The target is a DUF4384 domain-containing protein from the Bacteroidota/Chlorobiota group.

Target sequence: MMNKTIFKIIAISLFSLFVYSKSNAQCIDLVKDKGFTYLDTSKYVPEARFNALPLREGDDVDIYKSFFKGRKYRIVVVAAENMPKLNFKVTNFQRQVLYDSSITKMESWDFTSEMNQNLIISVFVPKQSDKKKKPESGCVAVVIGSIY

Starting minibinder sequence: SKELKEYIEKLLKEQLQMGIEKALERAIQKKTKGKKKVQVNVPIDIKETLKNVKGYAAKLAKQFGVDEKELEKAIKKEVKIFKDQIELLDLLNQ

Folding the sequences together gives this model.
């Protein structure tokens, strides 16, 4: 009887910590509205963990993500409507640039991973020079999906 | 019950995995002098971590180019929390 009560208290505490530390429903609407549309969830199965967070003009974010051999991926970067157009790069640990959206002018990249590898997705929020003094802030999401 | 214990153990392993990811994120962010926000979503080998914390920390530190001793200290802290929680769970099942 006391064991059951103590287990309930411990389980609730651990579950609360787990939910809190798993984070992060931040910016989920951006993922579901823009992210899934640009990913095209009729073809690409979205990964369960999303990299979505509020960012400000001038912010620079690095996302370290694993990609598995033989799988076709799409990486999409979307932002809230008030944000400037974002740039992103994908690099490997040898500092080779595999994709640069500032060159292609495309906010998505399709590739097949040739090996099991970790890649770095770097997202840049440019500053708008024609605006007044107040920098914009808003949600940004990196949405990744694969075809299997 | 056995099912509840197994579920809690699964949650504790996920918590350990996230703790190690956060330790790695902090170490990488420190390397950038706070200029970049960092998120890490890579596989963490929980079995190897528990078997050989020092060795696994050294492997991660080399792979990500971060300070080995600082990362080892942070991962050891997460492992201690995990082991203490497992021990408490086992005691409450007696």
């Amino acid at each position: 009887m006391m064991n059951k009560t103590i287990f309930k208290i411990i389980a609730i505490s651990l579950f609360s910590l787990f939910v809190y530390s798993k984070s992060n429903a931040q910016c989920i609407d951006l993922v579901k509205d823009k992210g899934f549309t640009y990913l095209d969830t009729s073809k690409y199965v979205p990964e369960a963990r999303f990299n979505a967070l509020p960012l400000r003009e001038g912010d620079d974010v690095d996302i370290y993500k694993s990609f598995f051999k033989g799988r076709k991926y799409r990486i999409v970067v979307v932002a809230a409507e008030n944000m400037p157009k974002l740039n992103f790069k994908v690099t490997n640990f040898q500092r080779q640039v595999l994709y640069d959206s500032s060159i292609t002018k495309m906010e998505s990249w399709d590739f097949t991973s040739e090996m099991n590898q970790n890649l770095i997705i770097s997202v840049f929020v440019p500053k708008q020079s024609d605006k007044k003094k107040k920098p914009e802030s808003g949600c940004v999401a990196v949405v990744i999906g694969s075809i299997y | 019950s056995k099912e509840l214990k197994e579920y809690i153990e699964k949650l504790l392993k996920e918590q350990l995995q996230m703790g190690i990811e956060k330790a790695l994120e902090r170490a990488i962010q420190k390397k950038t002098k706070g200029k970049k926000k960092v998120q890490v979503n890579v596989p963490i080998d929980i079995k190897e971590t528990l078997k050989n914390v020092k060795g696994y920390a050294a492997k991660l530190a080399k792979q990500f180019g971060v300070d080995e001793k600082e990362l080892e200290k942070a991962i050891k802290k997460e492992v201690k929390i995990f082991k203490d929680q497992i021990e408490l769970l086992d005691l409450l099942n007696q």

Every structure and outcome described here is a computational prediction rather than a measurement.

## Mutant 1

In L11E + K37R, binder Leu11 starts without a steady partner, whereas Lys37 lies against target Leu55 and Val61, forms a salt bridge with Asp59 and pairs its backbone with Asp60 and Asp62. The mutant ranks about level with the parent sequence and is not kept. Arg37 preserves these interactions, suggesting that either positive side chain serves. Its added hydrogen bond to the backbone of target Pro54, and a salt bridge from Glu11 to target Lys22, bring no evident benefit.

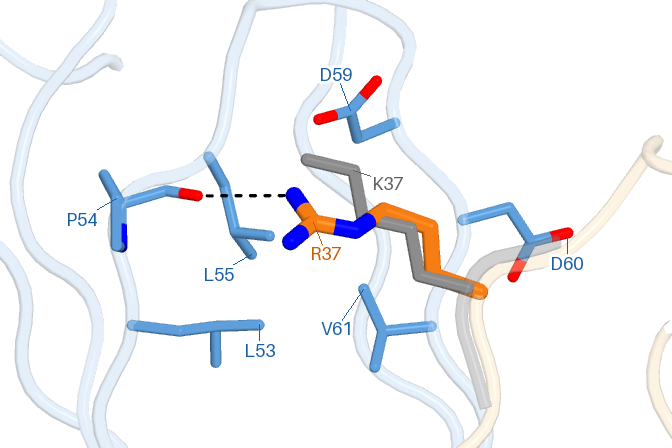
K37R is shown near target Pro54, Leu55, Asp59 and Val61, with the old side chain gray, the new one orange and target residues blue. Throughout, dashed lines are the polar contacts of just the one model drawn; the discussion ignores those that don't recur across predictions.

## Mutant 2

E14D + L89E alters two helical binder residues that have no stable contact with the target. Predicted binding is essentially unchanged, and the parent sequence stays. Neither new carboxylate finds a lasting partner, which probably explains the indifference.

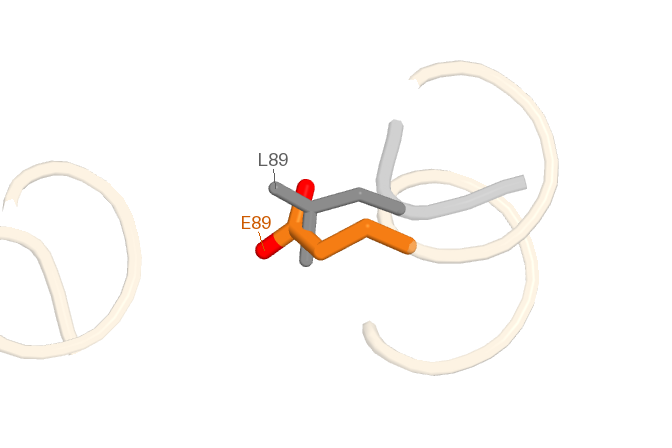
L89E is shown with the old binder laid onto the new pose and no target residue near enough to draw.

## Mutant 3

V38R + L92I replaces binder Val38, a strand residue resting on target Tyr64, and Leu92, which meets target Ile6 and Ile10. This mutant ranks far worse and is discarded. It cannot be placed reliably on the target, so its contacts are unknown. Putting a long, charged arginine in a small hydrophobic site seems the likelier cause, although the substitutions are not tested separately.

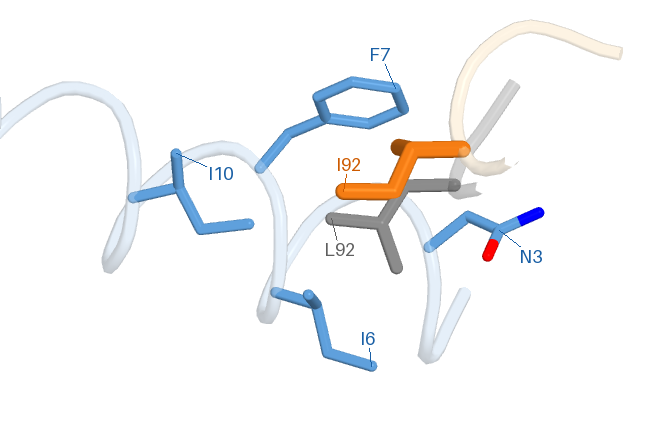
L92I is shown near target Ile6, Phe7 and Ile10, with the mutant laid onto the parent's pose.

## Mutant 4

M18L + F64L changes binder Met18, which grazes target Ser21, and Phe64, whose ring sits against target Tyr64 and Phe93. The pair underperforms in silico and is dropped. Leu18 reaches target Tyr20, but Leu64 only brushes the two rings and Asn118, and binder Val40 loses target Tyr64. Leucine may be too small to cover this aromatic patch well.

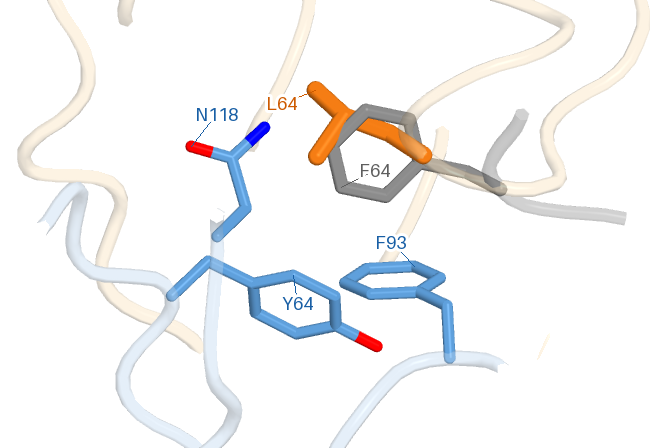
F64L is shown with target Tyr64, Phe93 and Asn118.

## Mutant 5

N41D + P43E acts at the end of the binder strand. Asn41 touches target Arg49 and Lys65 and pairs its backbone with Tyr64 and Ser66, while binder Pro43 leans on Ser66. The mutant is predicted to bind better and becomes the parent sequence.

Asp41 keeps the asparagine's contacts and adds a salt bridge to target Arg49. Glu43 meets target Phe68 and makes a backbone hydrogen bond to Ser66, although binder Gln39 loses its bond to target Asn51. A negative charge plausibly suits this basic patch, and removing proline frees a backbone amide; either or both could account for the gain.

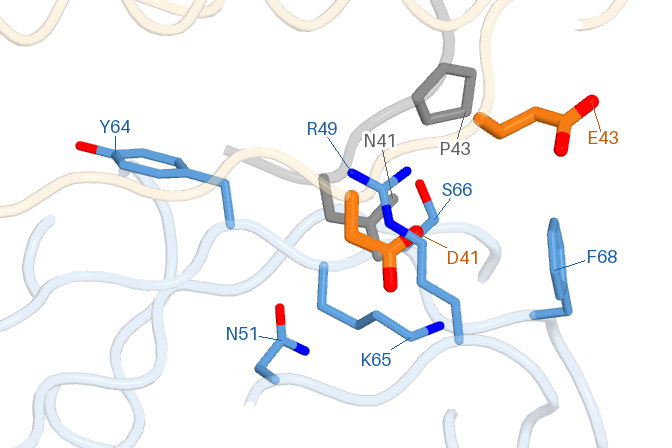
N41D + P43E is shown with target Arg49, Lys65, Ser66 and Phe68.

## Mutant 6

Q15L + V42S replaces binder Gln15, in marginal contact with target Ser13 and Leu17, and Val42, nestled among target Tyr64, Lys65 and Asn118. It comes out behind in the prediction and is set aside. Leu15 settles against target Ser13, Ser16 and Leu17, and Ser42 hydrogen-bonds to target Asn118 and the Tyr64 backbone, while binder Val40 leaves Tyr64. The new polar bonds probably fail to repay the lost hydrophobic packing.

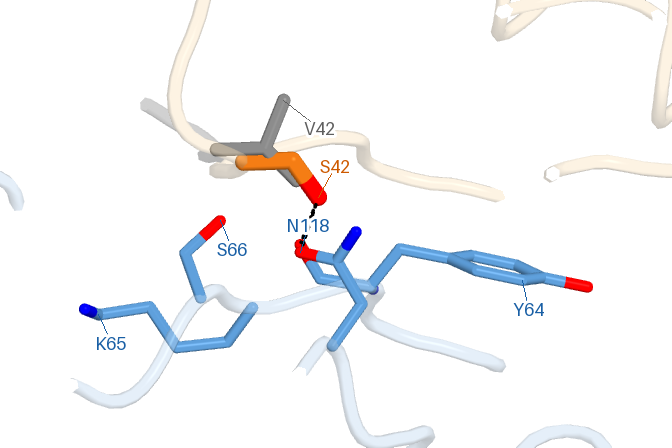
V42S is shown with target Tyr64, Lys65, Ser66 and Asn118.

## Mutant 7

I28T + V40A shrinks two binder side chains that both lie against target Tyr64. The result is expected to be a weaker binder and is not retained. Thr28 still touches the tyrosine, but Ala40 does not, instead making a backbone hydrogen bond to target Arg49. Binder Gln63 leaves target Phe93 and, along with binder Phe64, gains contact with target Asn118. Thinner nonpolar cover over Tyr64 is a likely cost.

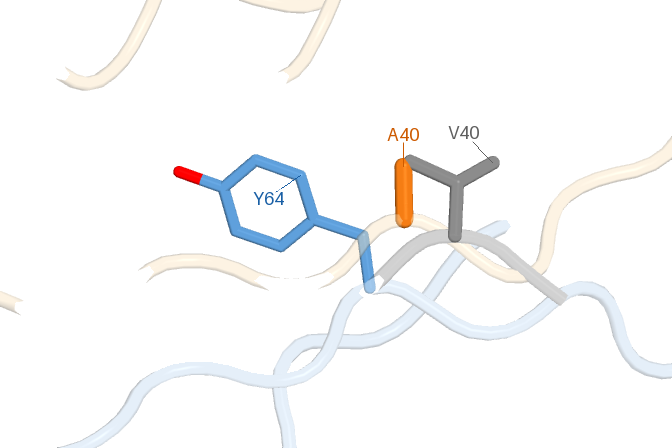
V40A is shown beside target Tyr64.

## Mutant 8

L11Y + I28F puts aromatic rings in place of binder Leu11, which skims target Leu17, and Ile28, which contacts target Tyr64. The mutant ranks worse, so the parent sequence stands. Tyr11 touches target Val19 and bonds to its backbone, and Phe28 stays on Tyr64, but the binder shifts. It loses the backbone bond from Lys37 to target Asp60, the Val40 contact with target Tyr64 and a bond from Gln85 to target Ser13. Either ring might be drawing the strand out of position.

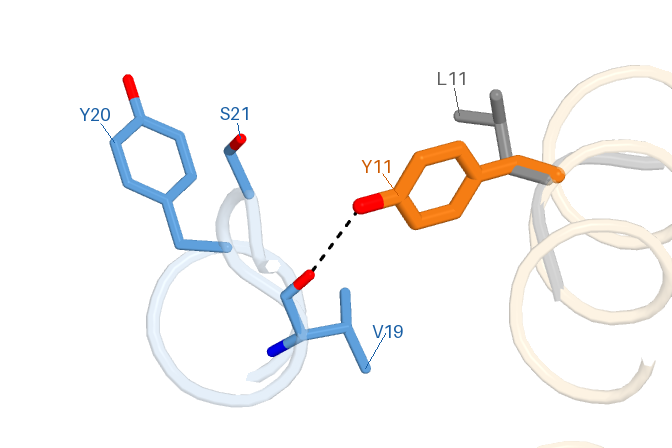
L11Y is shown near target Val19, Tyr20 and Ser21, with the old binder laid onto the new pose.

## Mutant 9

K37E + F64G reverses the binder charge facing target Asp59 and removes the ring that meets target Tyr64 and Phe93. Binding is predicted to be worse, and neither substitution is kept. In a shifted pose, Glu37 touches target Leu53 but lacks the Asp59 salt bridge and the Asp60 backbone bond. Binder Lys36 parts from target Asp60 and Asp62, and Gly64 scarcely reaches Tyr64. Charge repulsion and lost aromatic packing may both contribute.

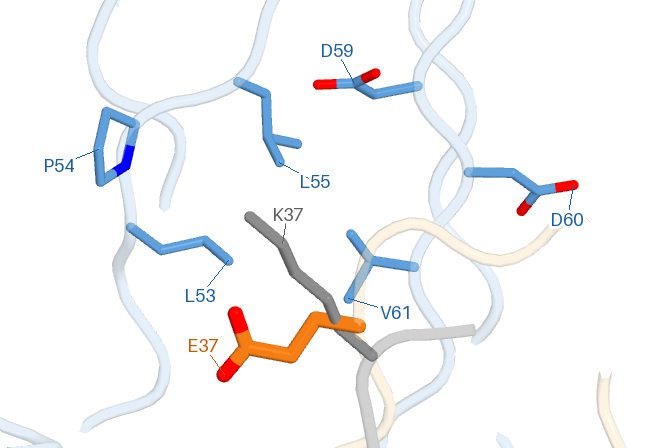
K37E is shown with target Leu53, Leu55, Asp59 and Asp60.

## Mutant 10

Q39A + V42I changes binder Gln39, whose backbone pairs with target Asp62 and Tyr64, and Val42, which adjoins target Tyr64, Lys65 and Asn118. The prediction puts it roughly even with the parent sequence, which is retained. Ala39 maintains the pairing and touches target Ile63, while Ile42 has the same partners as valine. The glutamine side chain thus appears dispensable, and position 42 seems to have room for another carbon.

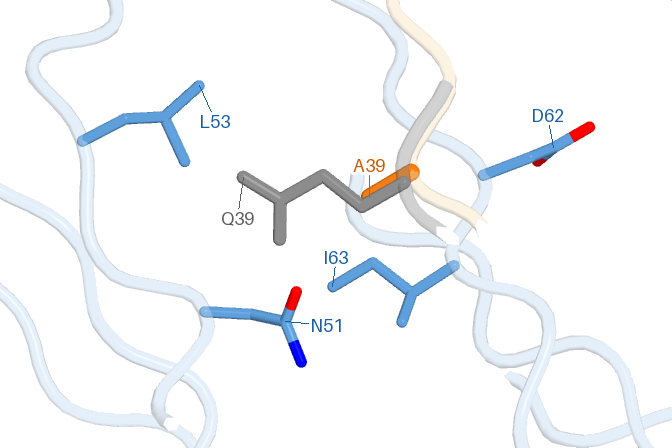
Q39A is shown with target Asn51, Leu53, Asp62 and Ile63.

## Mutant 11

K37R + V40Y substitutes binder Lys37, the salt-bridge partner of target Asp59, and Val40, which rests against target Tyr64. The mutant falls far behind in the prediction and is discarded. No dependable binding arrangement emerges. Because Arg37 is tolerated in mutant 1, suspicion falls on Tyr40, which may be too bulky for the space beside the target's tyrosine.

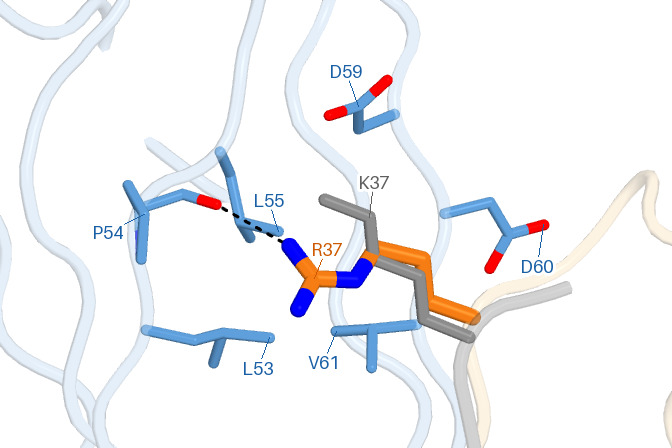
K37R is shown with target Leu55, Asp59, Asp60 and Val61.

## Mutant 12

K36Y + F64L replaces binder Lys36, salt-bridged to target Asp60 and Asp62, and Phe64, set against target Tyr64 and Phe93. It underperforms by a wide margin in silico and is dropped. Both new side chains touch the same partners, but Tyr36 cannot form salt bridges. Binder Met18 gains target Ser16, while binder Val40, Gln63 and Gln85 lose contacts. Since the F64L of mutant 4 accompanies a smaller setback, losing the positive charge probably adds to the damage, though the backgrounds differ.

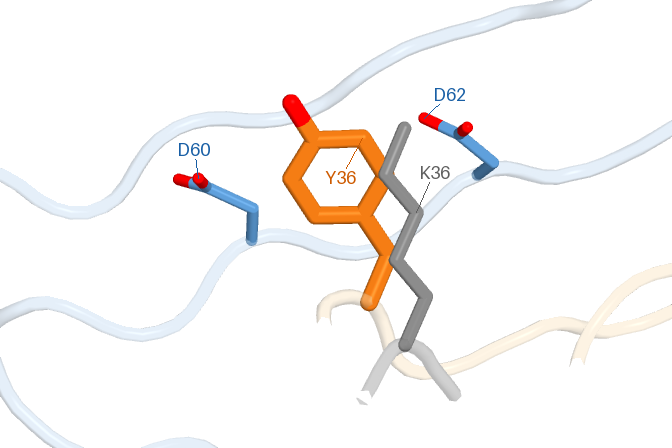
K36Y is shown with target Asp60 and Asp62.

## Mutant 13

M18L + Q39L introduces leucine at binder Met18, now against target Tyr20, and at Gln39, which holds target Asp62 and Tyr64 through its backbone. The mutant outperforms the parent sequence in silico and takes its place. Leu39 keeps the backbone bonds and fits against target Asn51 and Ile63. Leu18 only grazes target Arg49, and binder Gln85 loses its bond to target Ser13. Added nonpolar packing at position 39 is the more plausible source of the gain, but it is not isolated.

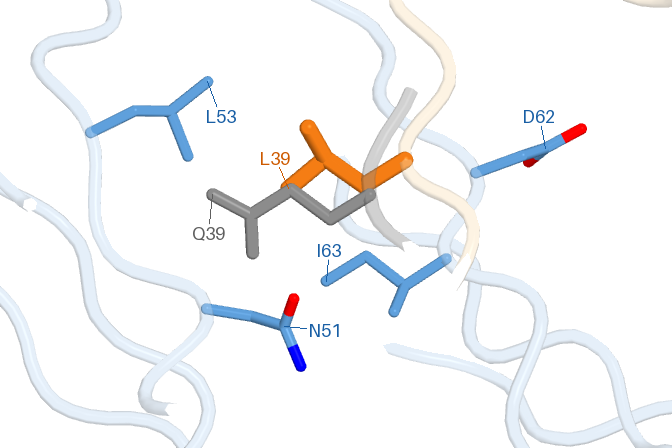
Q39L is shown with target Asn51, Leu53, Asp62 and Ile63.

## Mutant 14

V53P + L92A changes binder Val53, which has no consistent target partner, and Leu92, which touches target Ile6. The ranking hardly moves, and the parent sequence stays. Pro53 remains out of contact, Ala92 meets target Thr5 and Ile6, and binder Leu12 picks up target Ile9. A large side chain seems unnecessary at position 92.

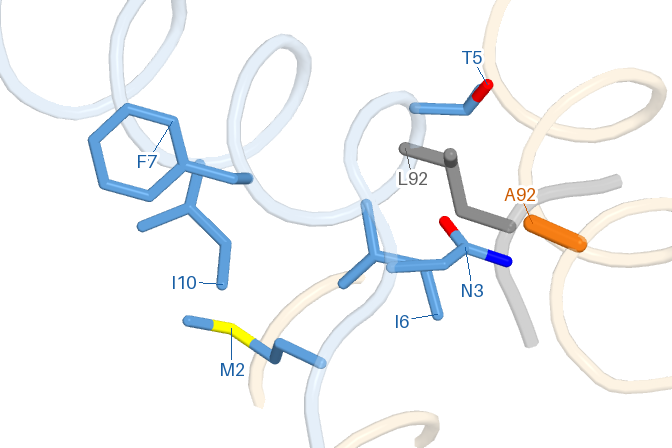
L92A is shown near target Thr5, Ile6 and Ile10.

## Mutant 15

E43A + T49S alters binder Glu43, which contacts target Phe68 and bonds through its backbone to Ser66, and binder Thr49, which lacks a steady target contact. The mutant is predicted to bind about as well and is not adopted. Ala43 retains both interactions, and Ser49 gains none. Any benefit of P43E therefore probably comes from the backbone rather than the charge.

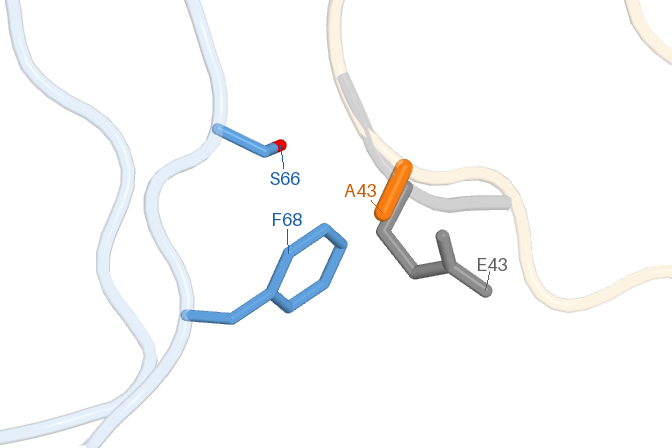
E43A is shown with target Ser66 and Phe68.

## Mutant 16

V38L + V42T replaces two binder valines that touch target Tyr64, with Val42 also meeting target Lys65 and Asn118. This is expected to be a much weaker binder and is rejected. Leu38 contacts target Asp62 instead of the tyrosine, Thr42 keeps its neighbours, and binder Asp41 loses its backbone bond to target Ser66. Together with mutant 3, this suggests that position 38 needs valine's compact shape, although polarity at 42 may also hurt, as suspected in mutant 6.

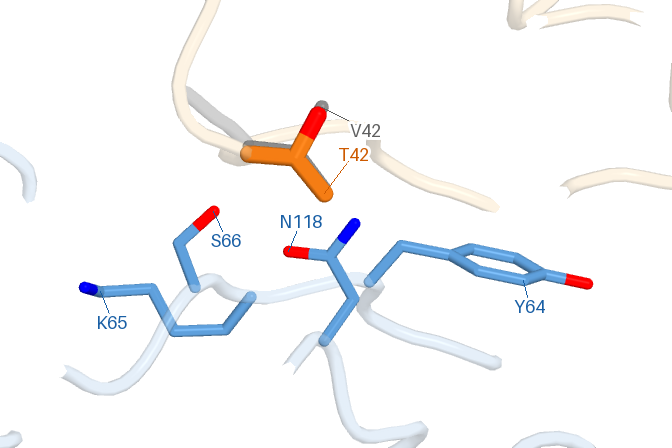
V42T is shown with target Tyr64, Lys65, Ser66 and Asn118.

## Mutant 17

E43A + Q85R shortens binder Glu43, next to target Ser66 and Phe68, and replaces binder Gln85, now without a stable partner. It performs on a par with the parent sequence in silico and is not carried forward. Ala43 again preserves both contacts, and Arg85 just brushes target Ser16, supporting the view that the charge at 43 matters little.

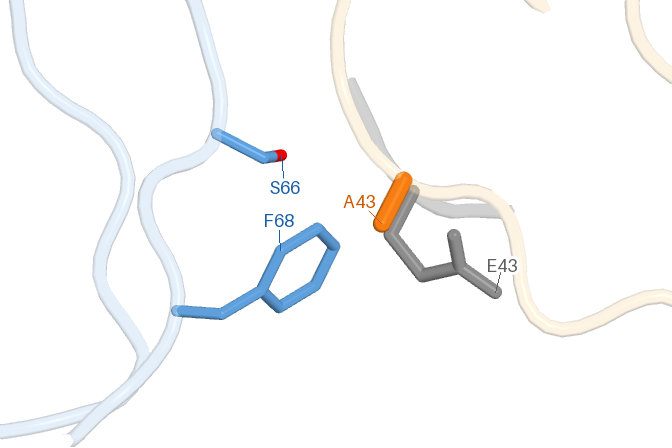
E43A is shown beside target Ser66 and Phe68.

## The resulting design and the target's preferences

The best design is mutant 13, which carries M18L + Q39L + N41D + P43E. It ranks far better than the starting sequence, and its interface is predicted with confidence.

Final sequence: SKELKEYIEKLLKEQLQLGIEKALERAIQKKTKGKKKVLVDVEIDIKETLKNVKGYAAKLAKQFGVDEKELEKAIKKEVKIFKDQIELLDLLNQ

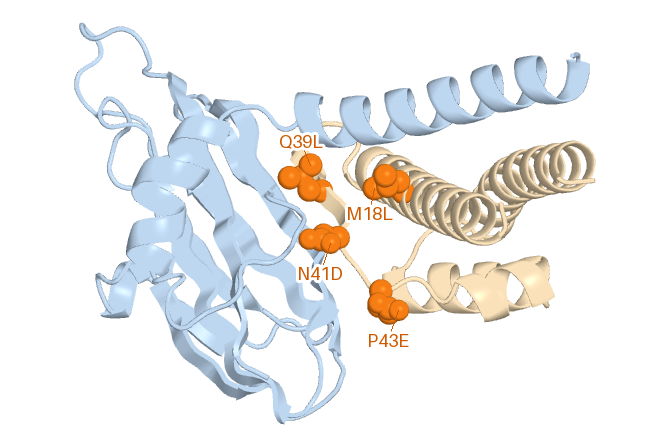
The final complex is shown with the target pale blue, the binder pale orange and side chains that differ from the start as orange spheres.

The predictions favor a binder strand, residues 37 to 41, whose backbone pairs with target Asp60, Asp62, Tyr64 and Ser66, with complementary charges at either end. Lysine at binder position 36 and lysine or arginine at 37 suit target Asp59, Asp60 and Asp62, while binder Asp41 and Glu21 answer target Arg49. In between, leucine at 39 appears to suit target Asn51 and Ile63. At binder position 43, either glutamate or alanine supplies the backbone bond to target Ser66.

They also favor a closely fitted hydrophobic cluster around target Tyr64, made of binder Ile28, Val38, Val40, valine or isoleucine at 42, and Phe64, which also covers target Phe93. Binder positions 14, 49, 53, 85 and 89 appear tolerant, and 92 accepts alanine. Although the substitutions come in pairs, the predictions argue against enlarging 38, resizing 28 or 40, making 42 polar, removing the ring at 64, or giving up the positive charge at 36 or 37.